Target, a bacterial YozE SAM-like domain-containing protein: MERDNLMHGARTALNTIPELREWAENYLKEKTRRENPAMSEEEFEQYWKYHKPEIIHSGAAEAVAAYRKRWQE

Starting antibody Fv: VH: EVQLVESGGGLVKPGGSLRLSCAASGFTFKYFHMHWVRQTPEKRLEWVATIVSFSDKTYFPDSVKGRFTISRDNAKNSLYLQMNSLRAEDTAVYYCARPYKDSNGRLIYAMAVWGQGTTVTVSS VL: DIVMTQTPLSLSVTPGQPASISCKSSQRLVDSDGDTYLNWYLQKPGQSPQLLIYYVSKRFSGVPDRFSGSGSGTDFTLKISRVEAEDVGVYYCMQRTDSPRTFGGGTKVEIK

Folding the sequences together gives this model.
Amino acid sequence: MERDNLMHGARTALNTIPELREWAENYLKEKTRRENPAMSEEEFEQYWKYHKPEIIHSGAAEAVAAYRKRWQE
Amino acid sequence: EVQLVESGGGLVKPGGSLRLSCAASGFTFKYFHMHWVRQTPEKRLEWVATIVSFSDKTYFPDSVKGRFTISRDNAKNSLYLQMNSLRAEDTAVYYCARPYKDSNGRLIYAMAVWGQGTTVTVSS
Amino acid sequence: DIVMTQTPLSLSVTPGQPASISCKSSQRLVDSDGDTYLNWYLQKPGQSPQLLIYYVSKRFSGVPDRFSGSGSGTDFTLKISRVEAEDVGVYYCMQRTDSPRTFGGGTKVEIK
Repeated sequence: MERDNLMHGARTALNTIPELREWAENYLKEKTRRENPAMSEEEFEQYWKYHKPEIIHSGAAEAVAAYRKRWQE
Repeated sequence: EVQLVESGGGLVKPGGSLRLSCAASGFTFKYFHMHWVRQTPEKRLEWVATIVSFSDKTYFPDSVKGRFTISRDNAKNSLYLQMNSLRAEDTAVYYCARPYKDSNGRLIYAMAVWGQGTTVTVSS
Repeated sequence: DIVMTQTPLSLSVTPGQPASISCKSSQRLVDSDGDTYLNWYLQKPGQSPQLLIYYVSKRFSGVPDRFSGSGSGTDFTLKISRVEAEDVGVYYCMQRTDSPRTFGGGTKVEIK
């Protein structure tokens, strides 16, 4: 399926390109912060640290797409 | 006393469905992320699902994504795993698990409290 | 997926002697936060898994100091300085640096 290939490609890119990985982690962390406005900063940092692997894994394609769009503008 | 008690296991044919329950007691259930982990007949351990505290966010490995749903009812201190389109390779003992919080409220990123498990057998 | 390879598959130990279990990961386990989320579990016969060691080397509450963990990168070790009868069971390493969270295949420890 084309979506599965895009996700696979995005995860591979995040695992091989350090600059992209760092950008994507920050992008997804900021998005996650906005989704959880009621958390204190301490609560959010623990939440992010606990779930980061799953958030990165599931959000890889979105993060790579956002990176590409940012550099087109 | 902190306890997790799984139930709902049984024998089911391939393609069938089963719903597992995990009853929690001895702690404030709603503050904890919860997990399901299964142990195959070969004794391999596999993470199966996570549900976030205070949220409807859920996470799954690709092997069960789209077939399994994890949910919780904080008023009943209960965690659930709905398993659909079951396959022979889903045969396992299913454990619910909880992380540990220290006395300062800091999470230890490890599954520290486990239930006794409930057995699911998927066979023709 | 990160593959966790444990050796040996089984280990038969004279009581009072040391034991060493290796866990190797297919990728480095250092998170961008600098921590390494490598945990060890023991499953005693007829019981559910119990946490022994978290973050490579930190002993969980109530775990005897004869258990120690070490390692970095892709190579991790659990050591039992003097094996006792109650240490019998299957030991699993587990990583959560990357998703899916994955376990090693287990190392069975027996008393001979």

The site is mainly a helical stretch of the target, Q46 to H57. VH surrounds target Y47, Y50 and H51, while VL meets target K49, K52, P53 and E54. Numbering is sequential along each chain and follows no antibody scheme.

Every structure and binding effect here is computed, not measured. Each mutant is compared with the parent, the best design so far, and its edits are kept only where stated.

## Mutant 1

VH P99N/L107Y changes two CDR-H3 residues resting on target Y50; the L107 backbone also hydrogen-bonds to target Q46. Per the model, the pair probably lowers affinity sharply. No reliable pose emerges, but a polar asparagine and a larger tyrosine may disrupt the fit around that ring.

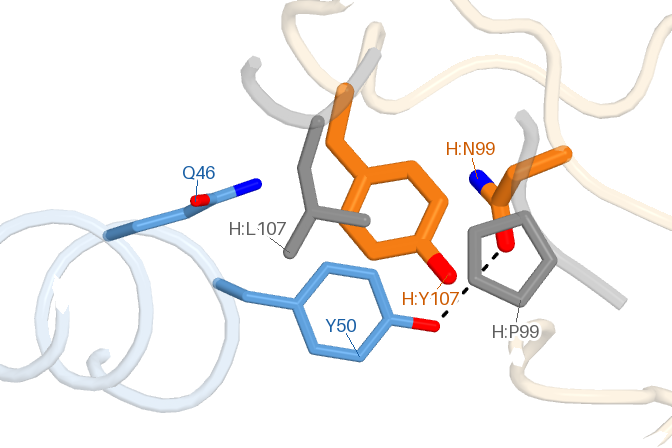
VH P99N/L107Y, with old side chains gray, new ones orange, and target Q46 and Y50 blue. Throughout, dashed lines are the polar contacts of just the one model drawn; a bond that most other predictions lack is treated as absent in the text.

## Mutant 2

VH Y59L/R106Q replaces a CDR-H2 tyrosine lying against target E54 and I55, and a CDR-H3 arginine grazing target Q46. The pair makes for a worse predicted binder. Its placement is uncertain, though leucine may cover the helix less well than a flat ring.

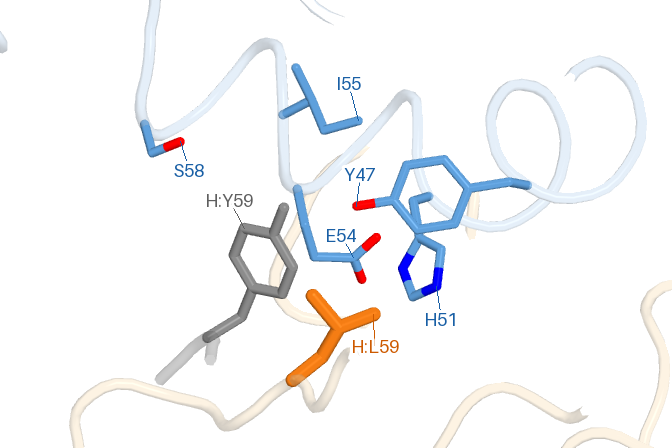
VH Y59L near target Y47, H51, E54 and I55.

## Mutant 3

VL D98V/S99R alters CDR-L3. D98 brushes target P53, while S99 nestles against target P53, E54 and H57, hydrogen-bonding to the last two. The mutant is expected to bind far less avidly than the parent. Its contacts are unresolved; arginine may be too large for the serine's space.

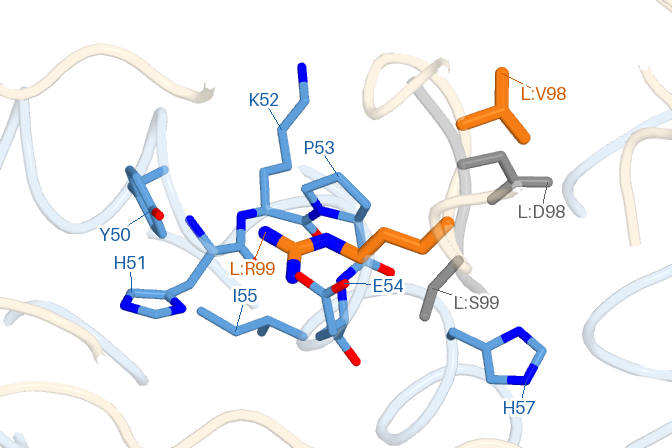
VL D98V/S99R laid onto the parent's pose, near target P53, E54 and H57.

## Mutant 4

VH Y59K with VL S99Y changes two residues that both touch target E54. The computed verdict is a large loss. There is no dependable structure, and either removing the VH ring or crowding CDR-L3 with a new one could be responsible.

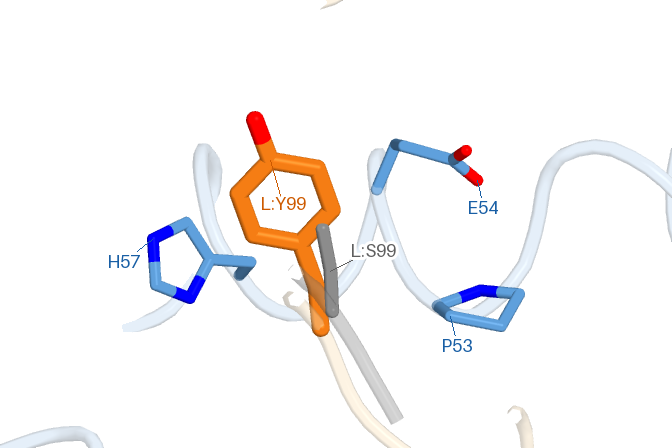
VL S99Y beside target P53, E54 and H57.

## Mutant 5

VH H33W accompanies VL D98V, at the edge of target P53. H33, in CDR-H1, touches target Y47, Y50 and H51 and hydrogen-bonds to the last. Per the model, the pair probably lowers affinity. The pose is uncertain, but tryptophan may be unable to reproduce histidine's fit and bond.

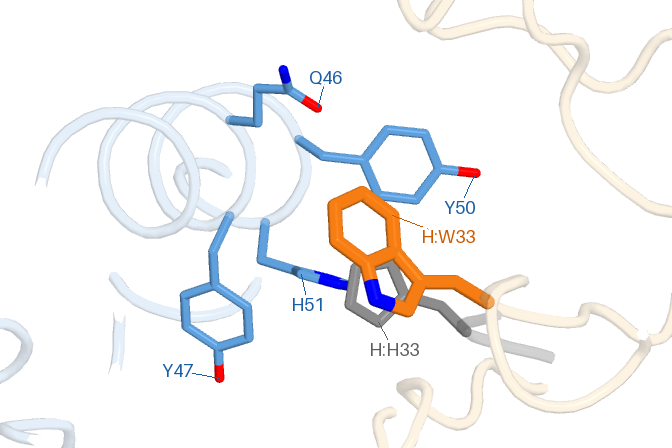
VH H33W among target Q46, Y47, Y50 and H51.

## Mutant 6

VL D31S/S99R replaces a CDR-L1 aspartate salt-bridged to target K52, plus the serine against target P53, E54 and H57. This makes for a much worse predicted binder, with no trustworthy pose. Crowding by arginine is again plausible, and the lost charge pair may add to it.

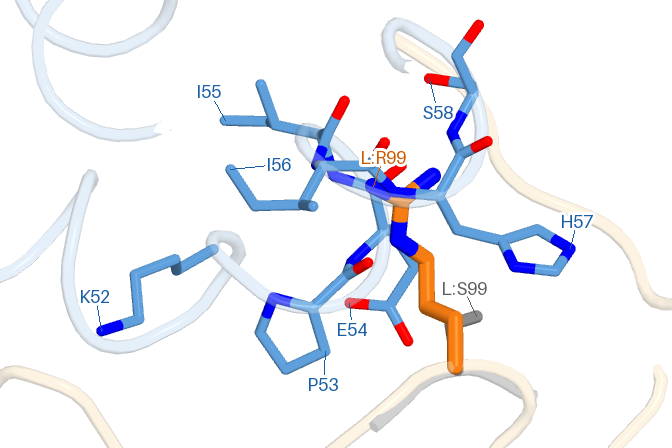
VL S99R laid onto the parent's pose, along target K52 to S58.

## Mutant 7

VL R101K changes a CDR-L3 arginine that salt-bridges to target E54 and hydrogen-bonds to the target Y50 backbone. The mutant is predicted to bind far more avidly, and becomes the parent.

Lysine keeps the salt bridge but drops the backbone bond. Elsewhere, VH R106 settles against target Q46 and VH Y109 leaves target K49. These shifts do not readily explain so large a gain.

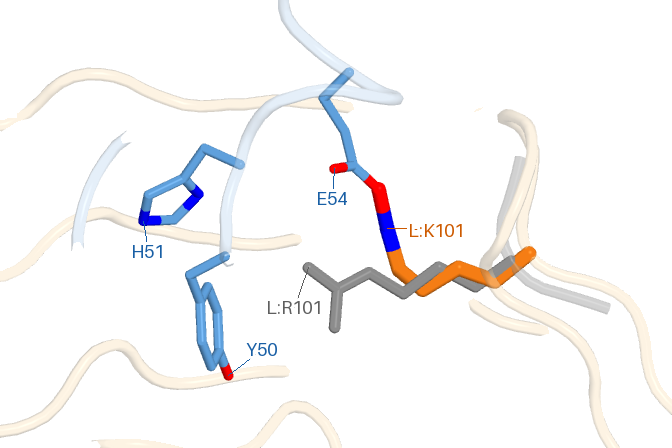
VL R101K with target Y50, H51 and E54.

## Mutant 8

VH V52A/R106H shortens a CDR-H2 valine touching target Y47 and H51 and replaces the arginine now against target Q46. The computed verdict is a gain, and both edits join the parent.

A52 keeps both contacts, while H106 has no stable partner. VH S55 now touches and hydrogen-bonds to target Y47, and VH F54 reaches target M39. Alanine may let CDR-H2 sit closer, although neither edit is isolated.

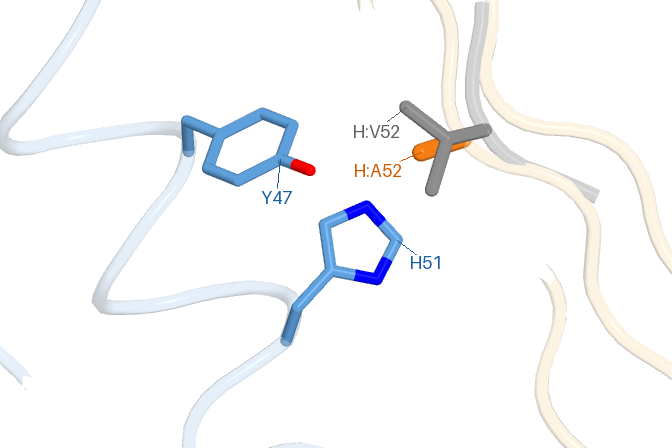
VH V52A against target Y47 and H51.

## Mutant 9

VH H33F with VL T97Q replaces the histidine bonded to target H51 and a CDR-L3 threonine skimming target P53. Per the model, affinity probably falls steeply. F33 touches the same three target rings but cannot make the hydrogen bond, and Q97 stays marginal. The missing bond is a likely cause, though VH S55 also loses its packing against target Y47.

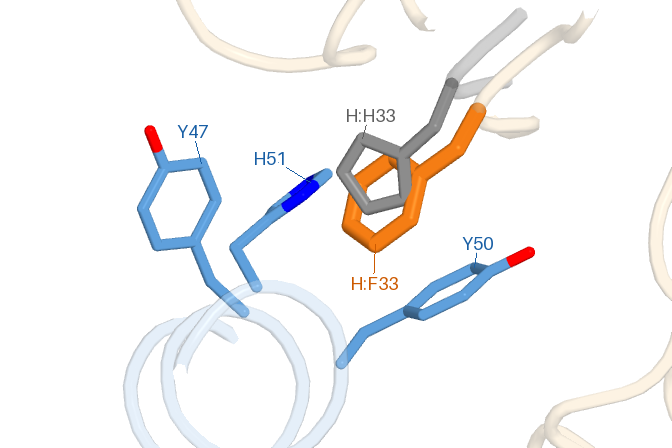
VH H33F among target Y47, Y50 and H51.

## Mutant 10

VL T97I/D98I makes two residues hydrophobic, both in light contact with target P53. The predicted result is an essentially unchanged binder. Both isoleucines still only graze that proline, and I98 also brushes target N15, so they probably bury too little surface to matter.

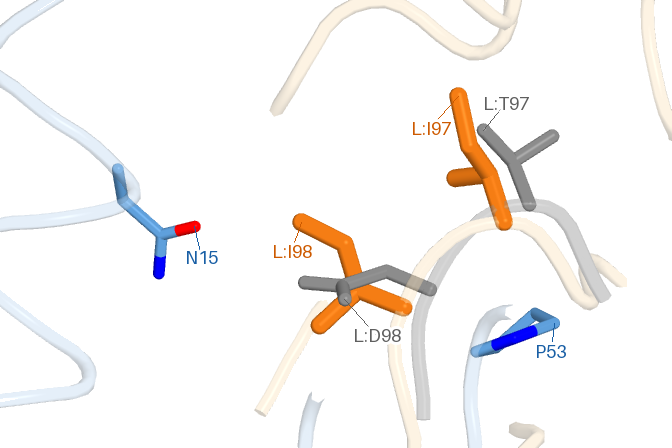
VL T97I/D98I near target N15 and P53.

## Mutant 11

VH K57V with VL S99K changes a CDR-H2 lysine now just reaching target E35 and Y47, and the serine against target P53, E54 and H57. The mutant is expected to bind much less avidly than the parent. V57 grazes target Y47, while K99 abandons all three partners for target N15. The long lysine probably does not fit where serine sits.

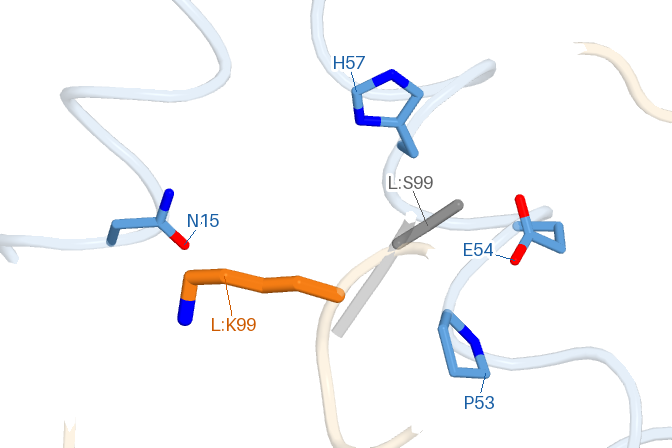
VL S99K with target N15, P53, E54 and H57.

## Mutant 12

VH H33W/F54W enlarges the histidine amid target Y47, Y50 and H51, and the CDR-H2 phenylalanine on target M39. The computed verdict is a large loss. W33 loses target Y47 and the bond to target H51, and W54 only skims target M39 and E43. VH A52 and S55 lose their packing too, suggesting that the added bulk pushes CDR-H2 away.

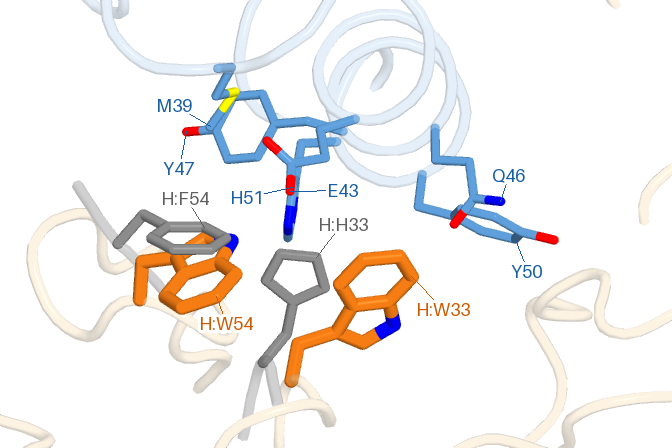
VH H33W/F54W with target M39, E43, Y47, Y50 and H51.

## Mutant 13

VH D102A with VL S99A trims a CDR-H3 aspartate lacking a stable target partner, and the serine against target P53, E54 and H57. Per the model, affinity probably stays about the same. A99 keeps all three packing contacts, though not the backbone bond to target H57. Small size seems to matter more here than the hydroxyl.

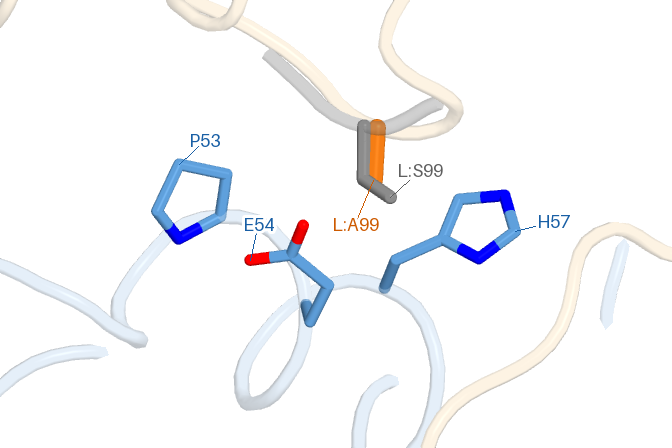
VL S99A against target P53, E54 and H57.

## Mutant 14

VH H33S/P99N changes two residues on target Y50, the histidine also meeting target Y47 and H51. The pair makes for a far worse predicted binder. Both new residues touch target Y50, and S33 still hydrogen-bonds to target H51, but its packing against that ring and target Y47 is gone. The bond alone may be insufficient, or losing proline may loosen CDR-H3.

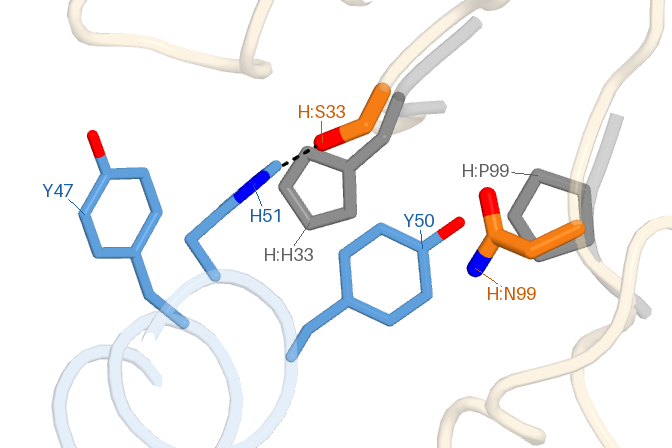
VH H33S/P99N beside target Y47, Y50 and H51.

## Mutant 15

VH A52I/H106R enlarges the alanine on target Y47 and H51 and restores arginine where histidine has no lasting contact. The mutant is predicted to bind far less avidly than the parent. No reliable pose is available. Since earlier parents accommodate R106, crowding by isoleucine is the likelier cause.

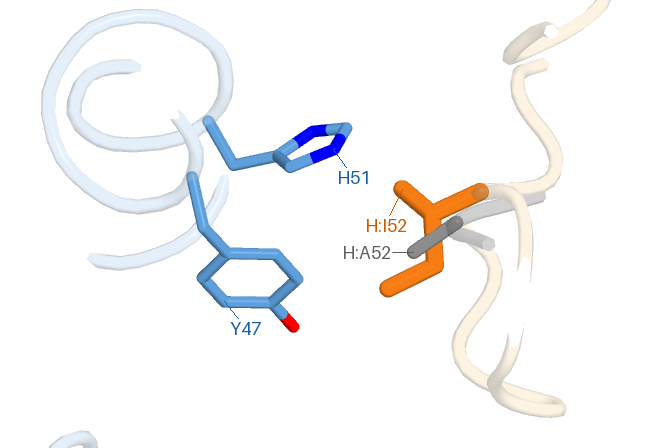
VH A52I beside target Y47 and H51.

## Mutant 16

VL Y37W/K101R enlarges a CDR-L1 ring against target K49 and returns the lysine paired with target E54 to arginine. The computed verdict is a gain, and both edits are kept.

W37 stays on target K49. R101 packs and salt-bridges with target E54 and regains the bond to the target Y50 backbone. VL D33 also pairs with target K52, and VL R96 shifts its packing from target P53 to Y50. The broader ring may cradle the target lysine better, or arginine may suit this parent better than the starting design; the pair cannot separate these explanations.

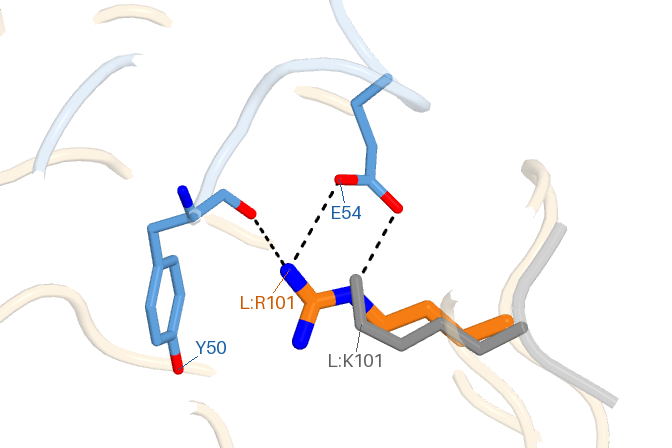
VL K101R with target Y50 and E54.

## What the target favors

Mutant 16 is the best design overall and is predicted to bind far better than the start. Its net edits are VH V52A/R106H and VL Y37W.

Final sequences: VH: EVQLVESGGGLVKPGGSLRLSCAASGFTFKYFHMHWVRQTPEKRLEWVATIASFSDKTYFPDSVKGRFTISRDNAKNSLYLQMNSLRAEDTAVYYCARPYKDSNGHLIYAMAVWGQGTTVTVSS VL: DIVMTQTPLSLSVTPGQPASISCKSSQRLVDSDGDTWLNWYLQKPGQSPQLLIYYVSKRFSGVPDRFSGSGSGTDFTLKISRVEAEDVGVYYCMQRTDSPRTFGGGTKVEIK

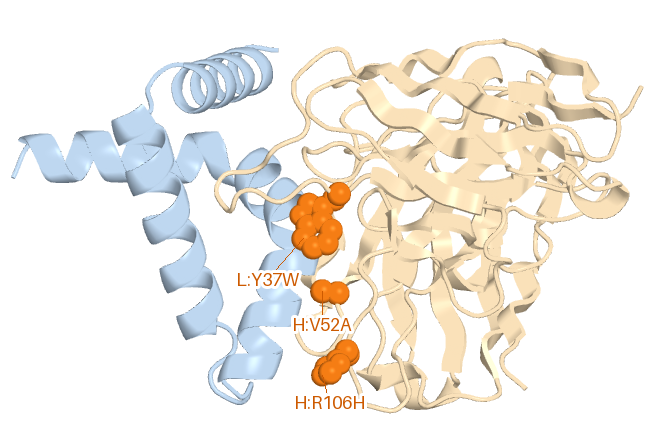
The final complex, with the target pale blue, the binder pale orange and side chains that differ from the start as orange spheres.

The predictions favor a close fit around target Y47, Y50 and H51. Histidine at VH 33 supplies both packing and a hydrogen bond, while VH H35, P99, L107 and Y109 enclose target Y50. A small residue at VH 52 appears to let VH S55 reach target Y47, and a tyrosine at VH 59 covers target E54 and I55.

On VL, they favor serine or alanine at 99, an aromatic ring at 37 against target K49, and a CDR-L1 aspartate near target K52. A positive charge at VL 101 pairs with target E54, though the choice between lysine and arginine may depend on context.

They disfavor long or bulky side chains at VL 99, added bulk at VH 52, and replacing VH H33, Y59 or P99, all inferred from paired edits. Isoleucines at the peripheral VL 97 and 98 bring no predicted benefit.